# Mutating a helical minibinder against XoxI

The target was XoxI, from Nocardiaceae: MSVKMTINESKRYSVSAEQIWKLCGAPGEIENWLPAVEKSWMEGDVRYAELAGGAGQARERVTEHDDAGHYYVYDYLDGPLVLKSFSSRFAVVPTADGGSEILWTAEFAADDESEGTELAGAVTGMYQGGLENIADVLGSVQS

The starting design was a 70-residue minibinder: MERIIEMIEELIEELMEKIDDEEREELEEIIRDFFERAEKKGFFSGPGTRRFLWRLLFALQAFFARIRRR

A model of the two together, with the target as the first chain:
Amino acid sequence: MSVKMTINESKRYSVSAEQIWKLCGAPGEIENWLPAVEKSWMEGDVRYAELAGGAGQARERVTEHDDAGHYYVYDYLDGPLVLKSFSSRFAVVPTADGGSEILWTAEFAADDESEGTELAGAVTGMYQGGLENIADVLGSVQS
Amino acid sequence: MERIIEMIEELIEELMEKIDDEEREELEEIIRDFFERAEKKGFFSGPGTRRFLWRLLFALQAFFARIRRR
Repeated sequence: MSVKMTINESKRYSVSAEQIWKLCGAPGEIENWLPAVEKSWMEGDVRYAELAGGAGQARERVTEHDDAGHYYVYDYLDGPLVLKSFSSRFAVVPTADGGSEILWTAEFAADDESEGTELAGAVTGMYQGGLENIADVLGSVQS
Repeated sequence: MERIIEMIEELIEELMEKIDDEEREELEEIIRDFFERAEKKGFFSGPGTRRFLWRLLFALQAFFARIRRR
């Protein structure tokens, strides 16, 4: 029986949700801020991502994309990590202090807990790296 | 303290305990290639160095996930 894995990553920023969305809101431009992705583009509603370290190419279908709501949702179609039934949501919300918070969540199925934990580690690391790098990208632009 | 560096070191230690000689050679090539590219571009403190380290961490994690699929 397969196991369900869940990822919940978040980070707060001092800039507005709109400023974050300007950097992050186009799914095909994720190469501009996600270190794990060397090159990305869209073909229709499918994001292609060439992953770092020669890991291979991932394909993900964007199933919802709401610029006014500052979120998009996507499913994993295939790639070098075998992520079964994978769905993810990338969202930006305003915080009370005028800043923002990114909420990046995902879930997927794995064949067993050991495999699931290792795969979740890779996805978590990818997300953490992206959230940290966004702060660096925004710092270099605002300086 | 660079959290990224600690994560990389811990993962390498775990991998070295669990991989065979062929997998070790592949791991060493991944690491060598990353550091050779860093040397050609020069190491900097700051955003470029952190982006490189996050890329390396991901490559190691993806490698680990692939060899542990059995």

The site on XoxI combined a helical face, running from Ser114 to Asp136, with neighboring loops and strands around Pro35, Leu51 and Leu81. It offered nonpolar side chains and small residues such as Gly125 and Gly129, along with the acidic Glu38, Glu115, Glu118, Glu132 and Asp136. The binder met this surface mainly through its third helix.

Every structure and outcome here was computed, and none was measured. Each mutant was made from the best design so far, the incumbent, and compared with it.

## Ala65Ile + Arg69Ala

Ala65Ile + Arg69Ala ranked far higher than the starting design and became the incumbent. In helix 3, Ala65 had only grazed the target's Leu81, Glu118 and Leu119, whereas isoleucine settled against them. The binder's Trp54 also gained contact with target Gly125 and a hydrogen bond to Glu132. Better packing probably outweighed losing Arg69's contact with target Val82 and its salt bridge to Glu115.

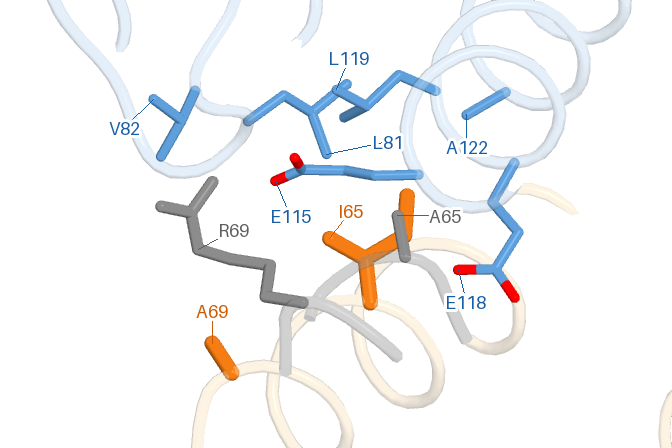
Ala65Ile + Arg69Ala near target Leu81, Val82, Glu115, Glu118 and Leu119, with old side chains in gray, new ones in orange and target residues in blue. Each close-up shows one of several predicted models, with close polar atoms joined by dashes; the text counts only contacts that most of the models share.

## Met16Arg

Met16Arg ranked about level with the incumbent and was not kept. Neither side chain at this helix 1 position made lasting contact with XoxI, which may be why the added charge mattered little.

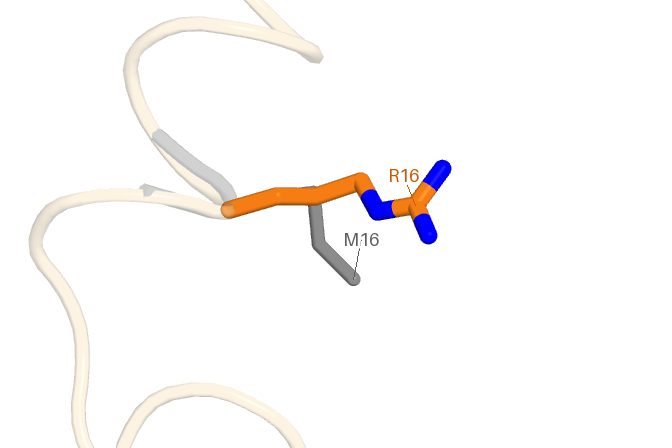
Met16Arg, with no target residue near enough to show.

## Arg3Tyr + Trp54Asn + Gln61Tyr

Arg3Tyr + Trp54Asn + Gln61Tyr ranked far lower, and the mutant could not be placed reliably on the target. In helix 3, Trp54 had lain across XoxI's Pro35, Gly125, Gln128, Gly129 and Glu132, and Gln61 had hydrogen-bonded to the backbone of target Gly121. Arg3, in helix 1, had only brushed target Gln128. Glycines leave room on a helix for a broad ring that asparagine cannot replace, so losing tryptophan is a plausible cause, though it was not tested alone.

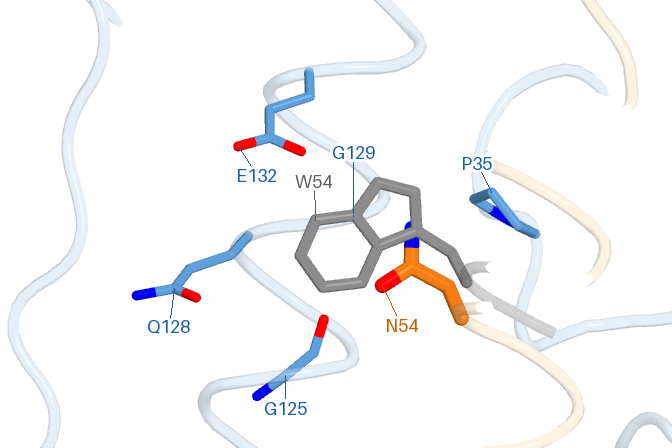
Trp54Asn beside target Pro35, Gly125, Gln128, Gly129 and Glu132.

## Arg51Ile + Arg68Tyr

With Arg51Ile + Arg68Tyr, the design ranked far lower, and its position on XoxI became uncertain. Both helix 3 arginines had made polar contacts. Arg51 had hydrogen-bonded to the backbone of target Glu31 while resting on Pro35, and Arg68 had formed a hydrogen bond to target Ser114 and a salt bridge to Glu118. Removing two positive charges from beside an acidic surface may have been the problem.

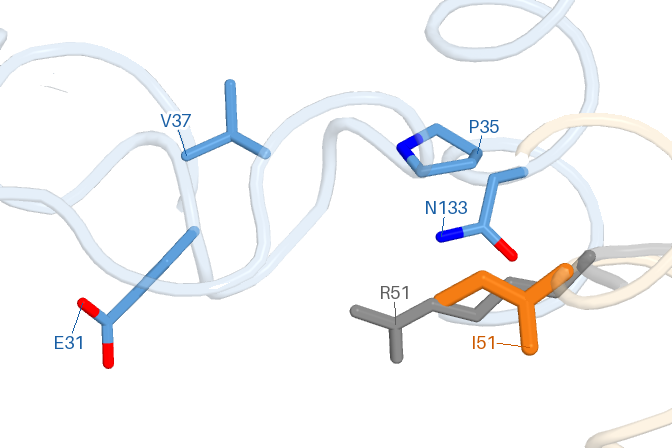
Arg51Ile near target Glu31, Pro35, Val37 and Asn133.

## Asp20Asn + Phe43Val + Ala69Arg

Asp20Asn + Phe43Val + Ala69Arg ranked higher, and all three mutations were carried forward. The restored Arg69 again lay against target Val82 and paired with Glu115, now with the binder's Ile65 in place. That recovered salt bridge is the most visible explanation. Binder loop positions 20 and 43 had no lasting target contact before or after, but could have contributed indirectly.

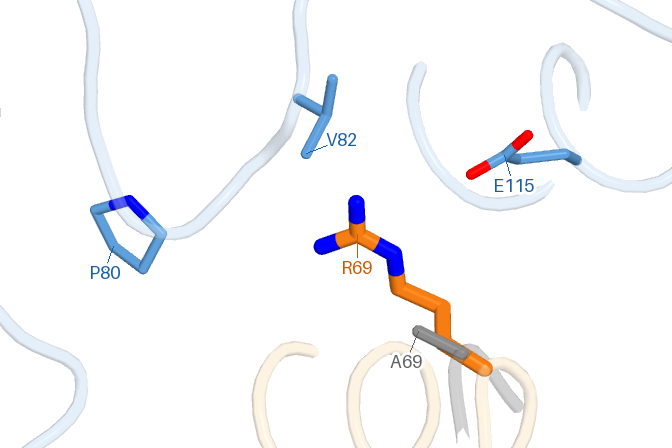
Ala69Arg with target Pro80, Val82 and Glu115.

## Ile30Leu + Phe44Thr + Leu56Met

The mutant carrying Ile30Leu + Phe44Thr + Leu56Met ranked higher and took over as incumbent. In helix 2, Leu30 rested against target Gly53, which isoleucine had not steadily reached. Leucine branches farther from the backbone, perhaps a better shape for meeting that loop. The changes at binder positions 44, in a loop, and 56, in helix 3, added no contacts, and their share of the gain is unknown.

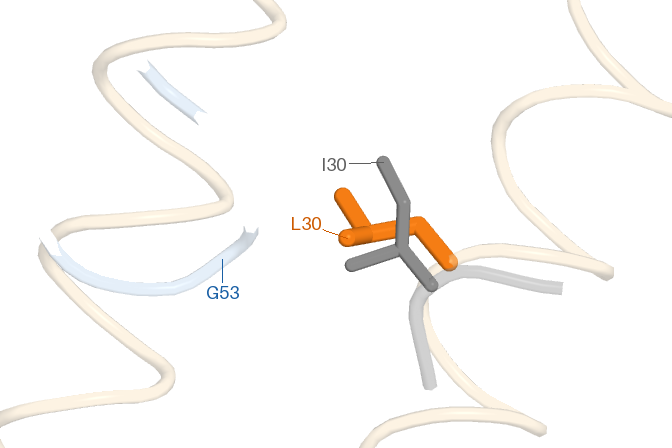
Ile30Leu next to target Gly53.

## Lys18Glu + Ala62Val

Lys18Glu + Ala62Val left the ranking about where it was, so the incumbent stayed. Valine in helix 3 turned a glancing contact with target Ala55 into a firmer one, without evident benefit. The charge reversal in helix 1 lay outside the interface.

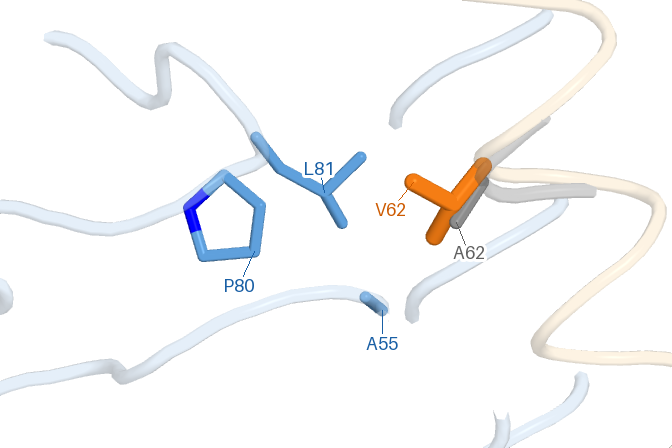
Ala62Val near target Ala55, Pro80 and Leu81.

## Phe34Met + Phe58Leu + Phe64Ala

Phe34Met + Phe58Leu + Phe64Ala ranked far lower and gave no trustworthy model of the complex. Phe34, in helix 2, had covered target Gly53. In helix 3, Phe58 had nestled among target Ala36, Leu51 and Met126, while Phe64 had only skimmed Glu118. Leucine may have underfilled the nonpolar patch beneath Phe58, but losing three rings together could also have disturbed the binder's fold.

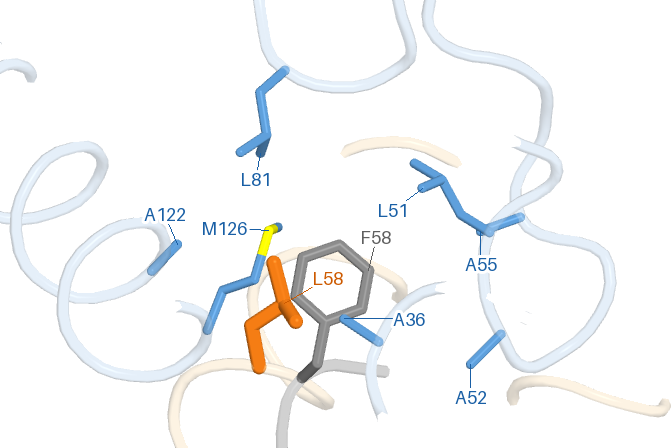
Phe58Leu among target residues including Ala36, Leu51 and Met126.

## Leu30Arg + Pro47Glu + Ala59Val

Leu30Arg + Pro47Glu + Ala59Val came out far lower than the incumbent. Arg30 hardly reached target Gly53, and Glu47, in helix 3, lost proline's contact with target Asp136, possibly through charge repulsion. Val59 pressed more closely on target Ala52 and Gly53, and the binder's Phe58 picked up target Ala55. However, binder Phe34 and Arg55 lost their packing against target Gly53 and Glu38, respectively. The new contacts seem to have come at the expense of the existing fit.

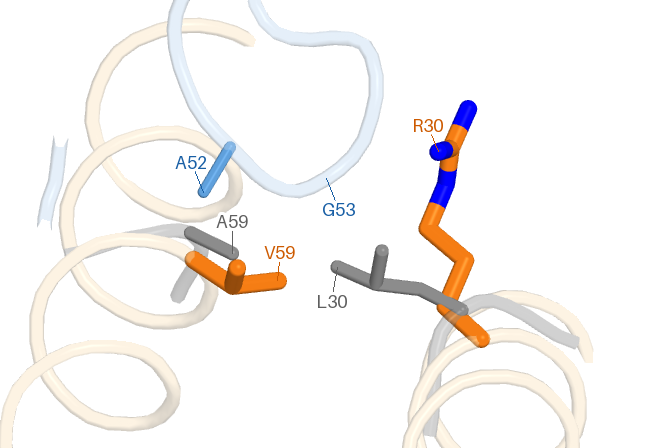
Ala59Val and Leu30Arg beside target Ala52 and Gly53.

## Arg51Glu + Arg55Ala + Phe58Tyr

Arg51Glu + Arg55Ala + Phe58Tyr ranked far lower, with no dependable placement on XoxI. In helix 3, Arg55 had hydrogen-bonded to the backbone of target Pro35 and formed a salt bridge with Glu38, neither of which an alanine side chain can do. Glu51 reversed a binder charge facing an acidic site, and Tyr58 added a hydroxyl where phenylalanine had met nonpolar partners. Any of these could have hurt.

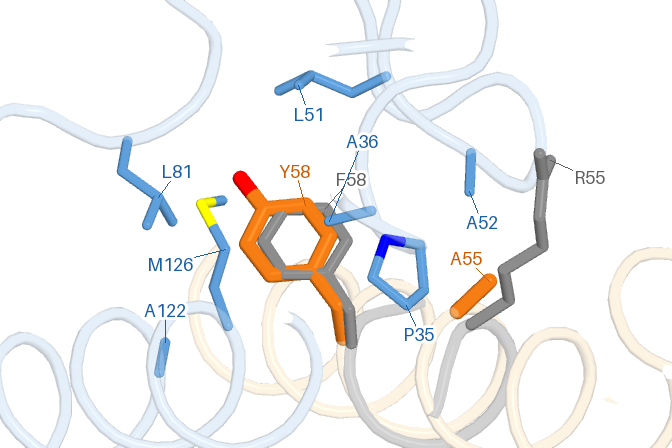
Phe58Tyr and Arg55Ala near target Pro35, Ala36, Leu51, Ala52 and Met126.

## Arg3Glu + Glu17Gln

The ranking hardly moved with Arg3Glu + Glu17Gln, and neither helix 1 mutation was kept. Arg3's faint contact with target Glu132 disappeared, apparently at little cost, and position 17 stayed clear of the target.

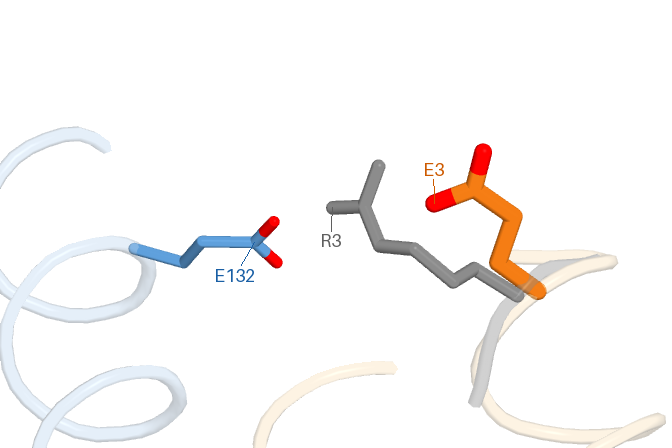
Arg3Glu with target Glu132.

## Arg3Glu + Phe35Ile

Arg3Glu + Phe35Ile also ranked about the same and was set aside. Neither Glu3 nor helix 2's Ile35 held on to XoxI. Elsewhere, binder Arg51 gained contact with target Asn133, while binder Arg55 lost its packing and salt bridge with target Glu38, suggesting that this pairing was dispensable.

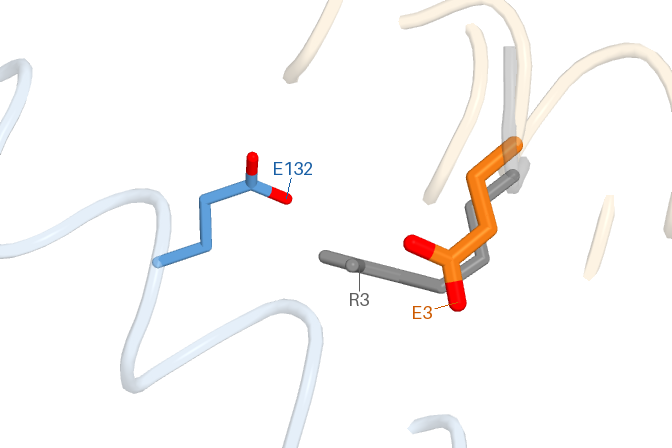
Arg3Glu shown alongside target Glu132.

## Met16Arg

Tried on the newer incumbent, Met16Arg again ranked about level and was dropped. The position still lay outside the interface. The salt bridge from binder Arg55 to target Glu38 was lost here too, without an evident penalty.

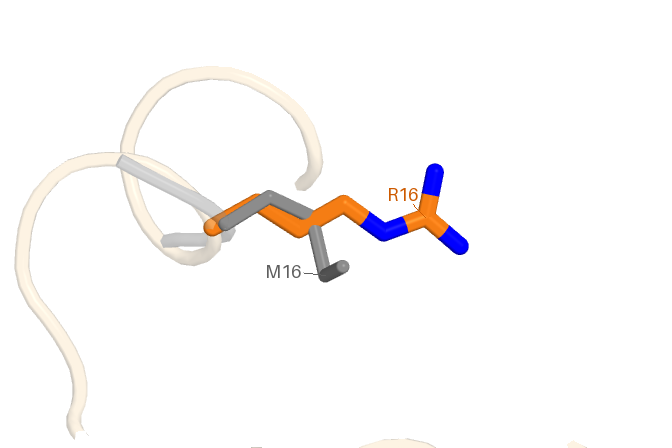
Met16Arg, with no part of the target close enough to draw.

## Gly46Glu

Gly46Glu ranked higher and became the incumbent. Neither residue made steady contact with XoxI, so the contacts do not explain the gain. Position 46 lay near the start of helix 3, where glutamate generally favors a helix more than flexible glycine does, and it may have steadied the binder itself.

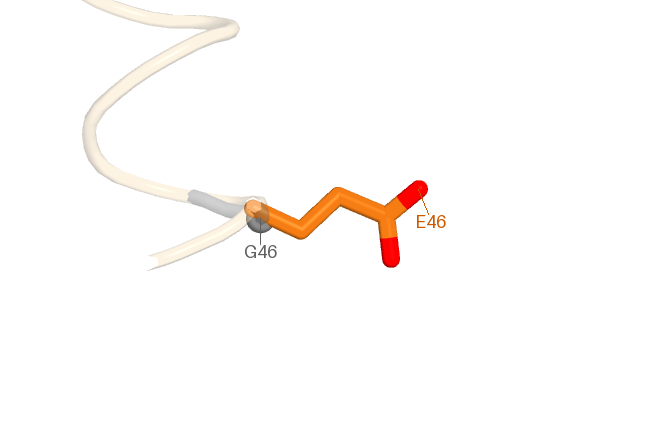
Gly46Glu, with no target residue within drawing distance.

## Arg51Ala + Arg66Gln

Arg51Ala + Arg66Gln roughly tied with the incumbent and was not adopted. In helix 3, Ala51 only grazed target Pro35 and Asn133, while Gln66 gained a hydrogen bond to the backbone of target Ala55. Binder Arg55 lost its salt bridge to target Glu38. Either Arg51 mattered little, or the new bond offset its loss.

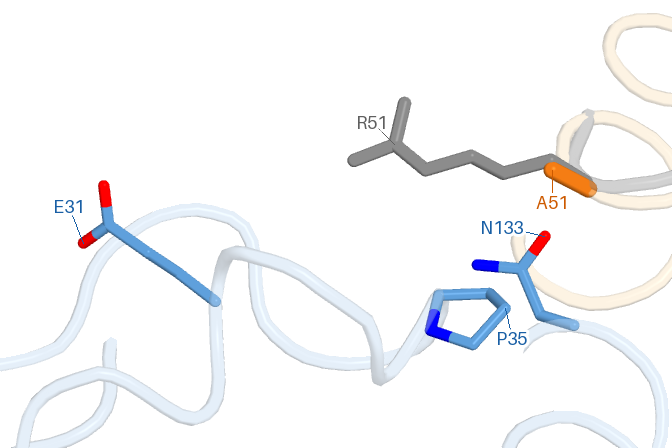
Arg51Ala near target Glu31, Pro35 and Asn133.

## Ala59Ser + Gln61Phe

Ala59Ser + Gln61Phe ranked far lower. Ser59 gained hydrogen bonds to the backbone of target Ala52 and Gly53, but the binder's Leu30 lost its hold on that glycine. Phe61 lay against target Gly121 and Ala122, yet could not supply glutamine's hydrogen bond to the Gly121 backbone. Losing that bond, crowding the target loop, or both could explain the drop.

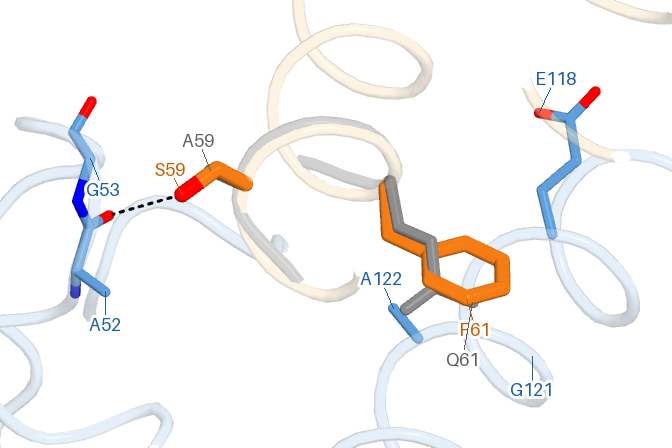
Gln61Phe and Ala59Ser with target Ala52, Gly53, Gly121 and Ala122.

## Leu15Ile + Gly48Ser + Ala62Val

Leu15Ile + Gly48Ser + Ala62Val made no clear difference in rank, and the incumbent stood. Positions 15, in helix 1, and 48, in helix 3, stayed off the target, while Val62 fitted against target Ala55 and Leu81. Binder Arg66 gained a hydrogen bond to the target's Ala55 backbone, Arg69 shifted its packing from target Val82 to Glu115, and Phe64 slipped from target Glu118. These gains and losses may have canceled out.

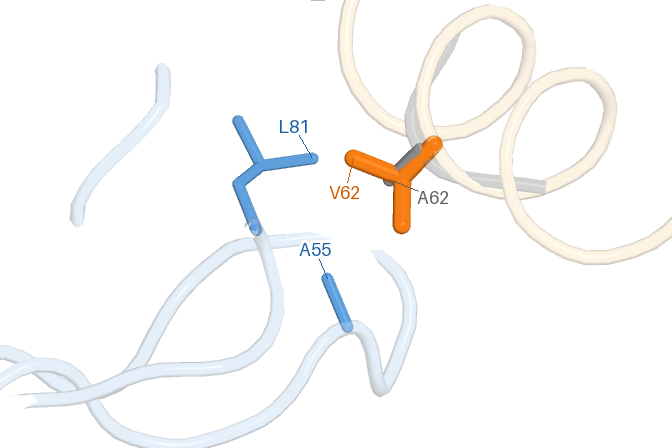
Ala62Val beside target Ala55 and Leu81.

## The final design and what XoxI wants from a binder

The best design emerged from the Gly46Glu step and carried Asp20Asn + Ile30Leu + Phe43Val + Phe44Thr + Gly46Glu + Leu56Met + Ala65Ile. It ranked far higher than the start, and its interface was predicted with confidence.

Its sequence was: MERIIEMIEELIEELMEKINDEEREELEELIRDFFERAEKKGVTSEPGTRRFLWRMLFALQAFFIRIRRR

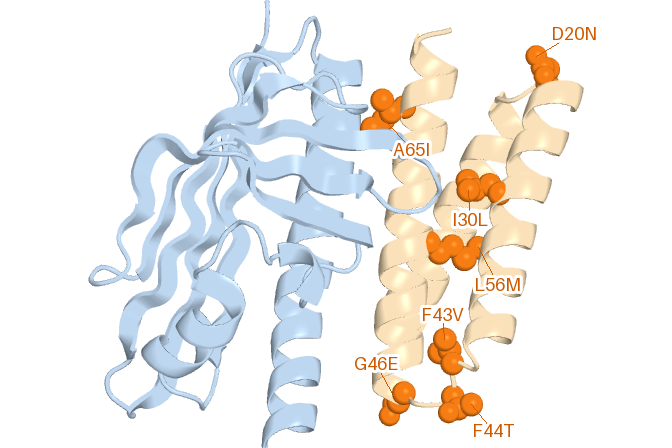
The whole final complex, with XoxI in pale blue, the binder in pale orange and side chains that differ from the start as orange spheres.

The predictions favored a third helix with well-fitted hydrophobic side chains: tryptophan at 54 over target Gly125 and Gly129, phenylalanine at 58 against target Ala36, Leu51 and Met126, and isoleucine at 65 against target Leu81 and Leu119. From helix 2, Leu30 and Phe34 covered target Gly53.

Around that core, the favored design kept Gln61 hydrogen-bonded to the target backbone and matched acids with arginines. Binder Arg50, Arg68 and Arg69 paired with target Asp136, Glu118 and Glu115, respectively. Binder Arg37 and Arg55 both paired with target Glu38, although the Arg55 bridge appeared optional.

The predictions disfavored mutants that replaced the central aromatics, put a ring at 61, enlarged Ala59 or removed two interface arginines at once. Each of those changes came with others, so they are cautions rather than isolated effects. Extra bulk at 62 brought no evident gain, whereas glutamate at 46 was favored without any steady target contact.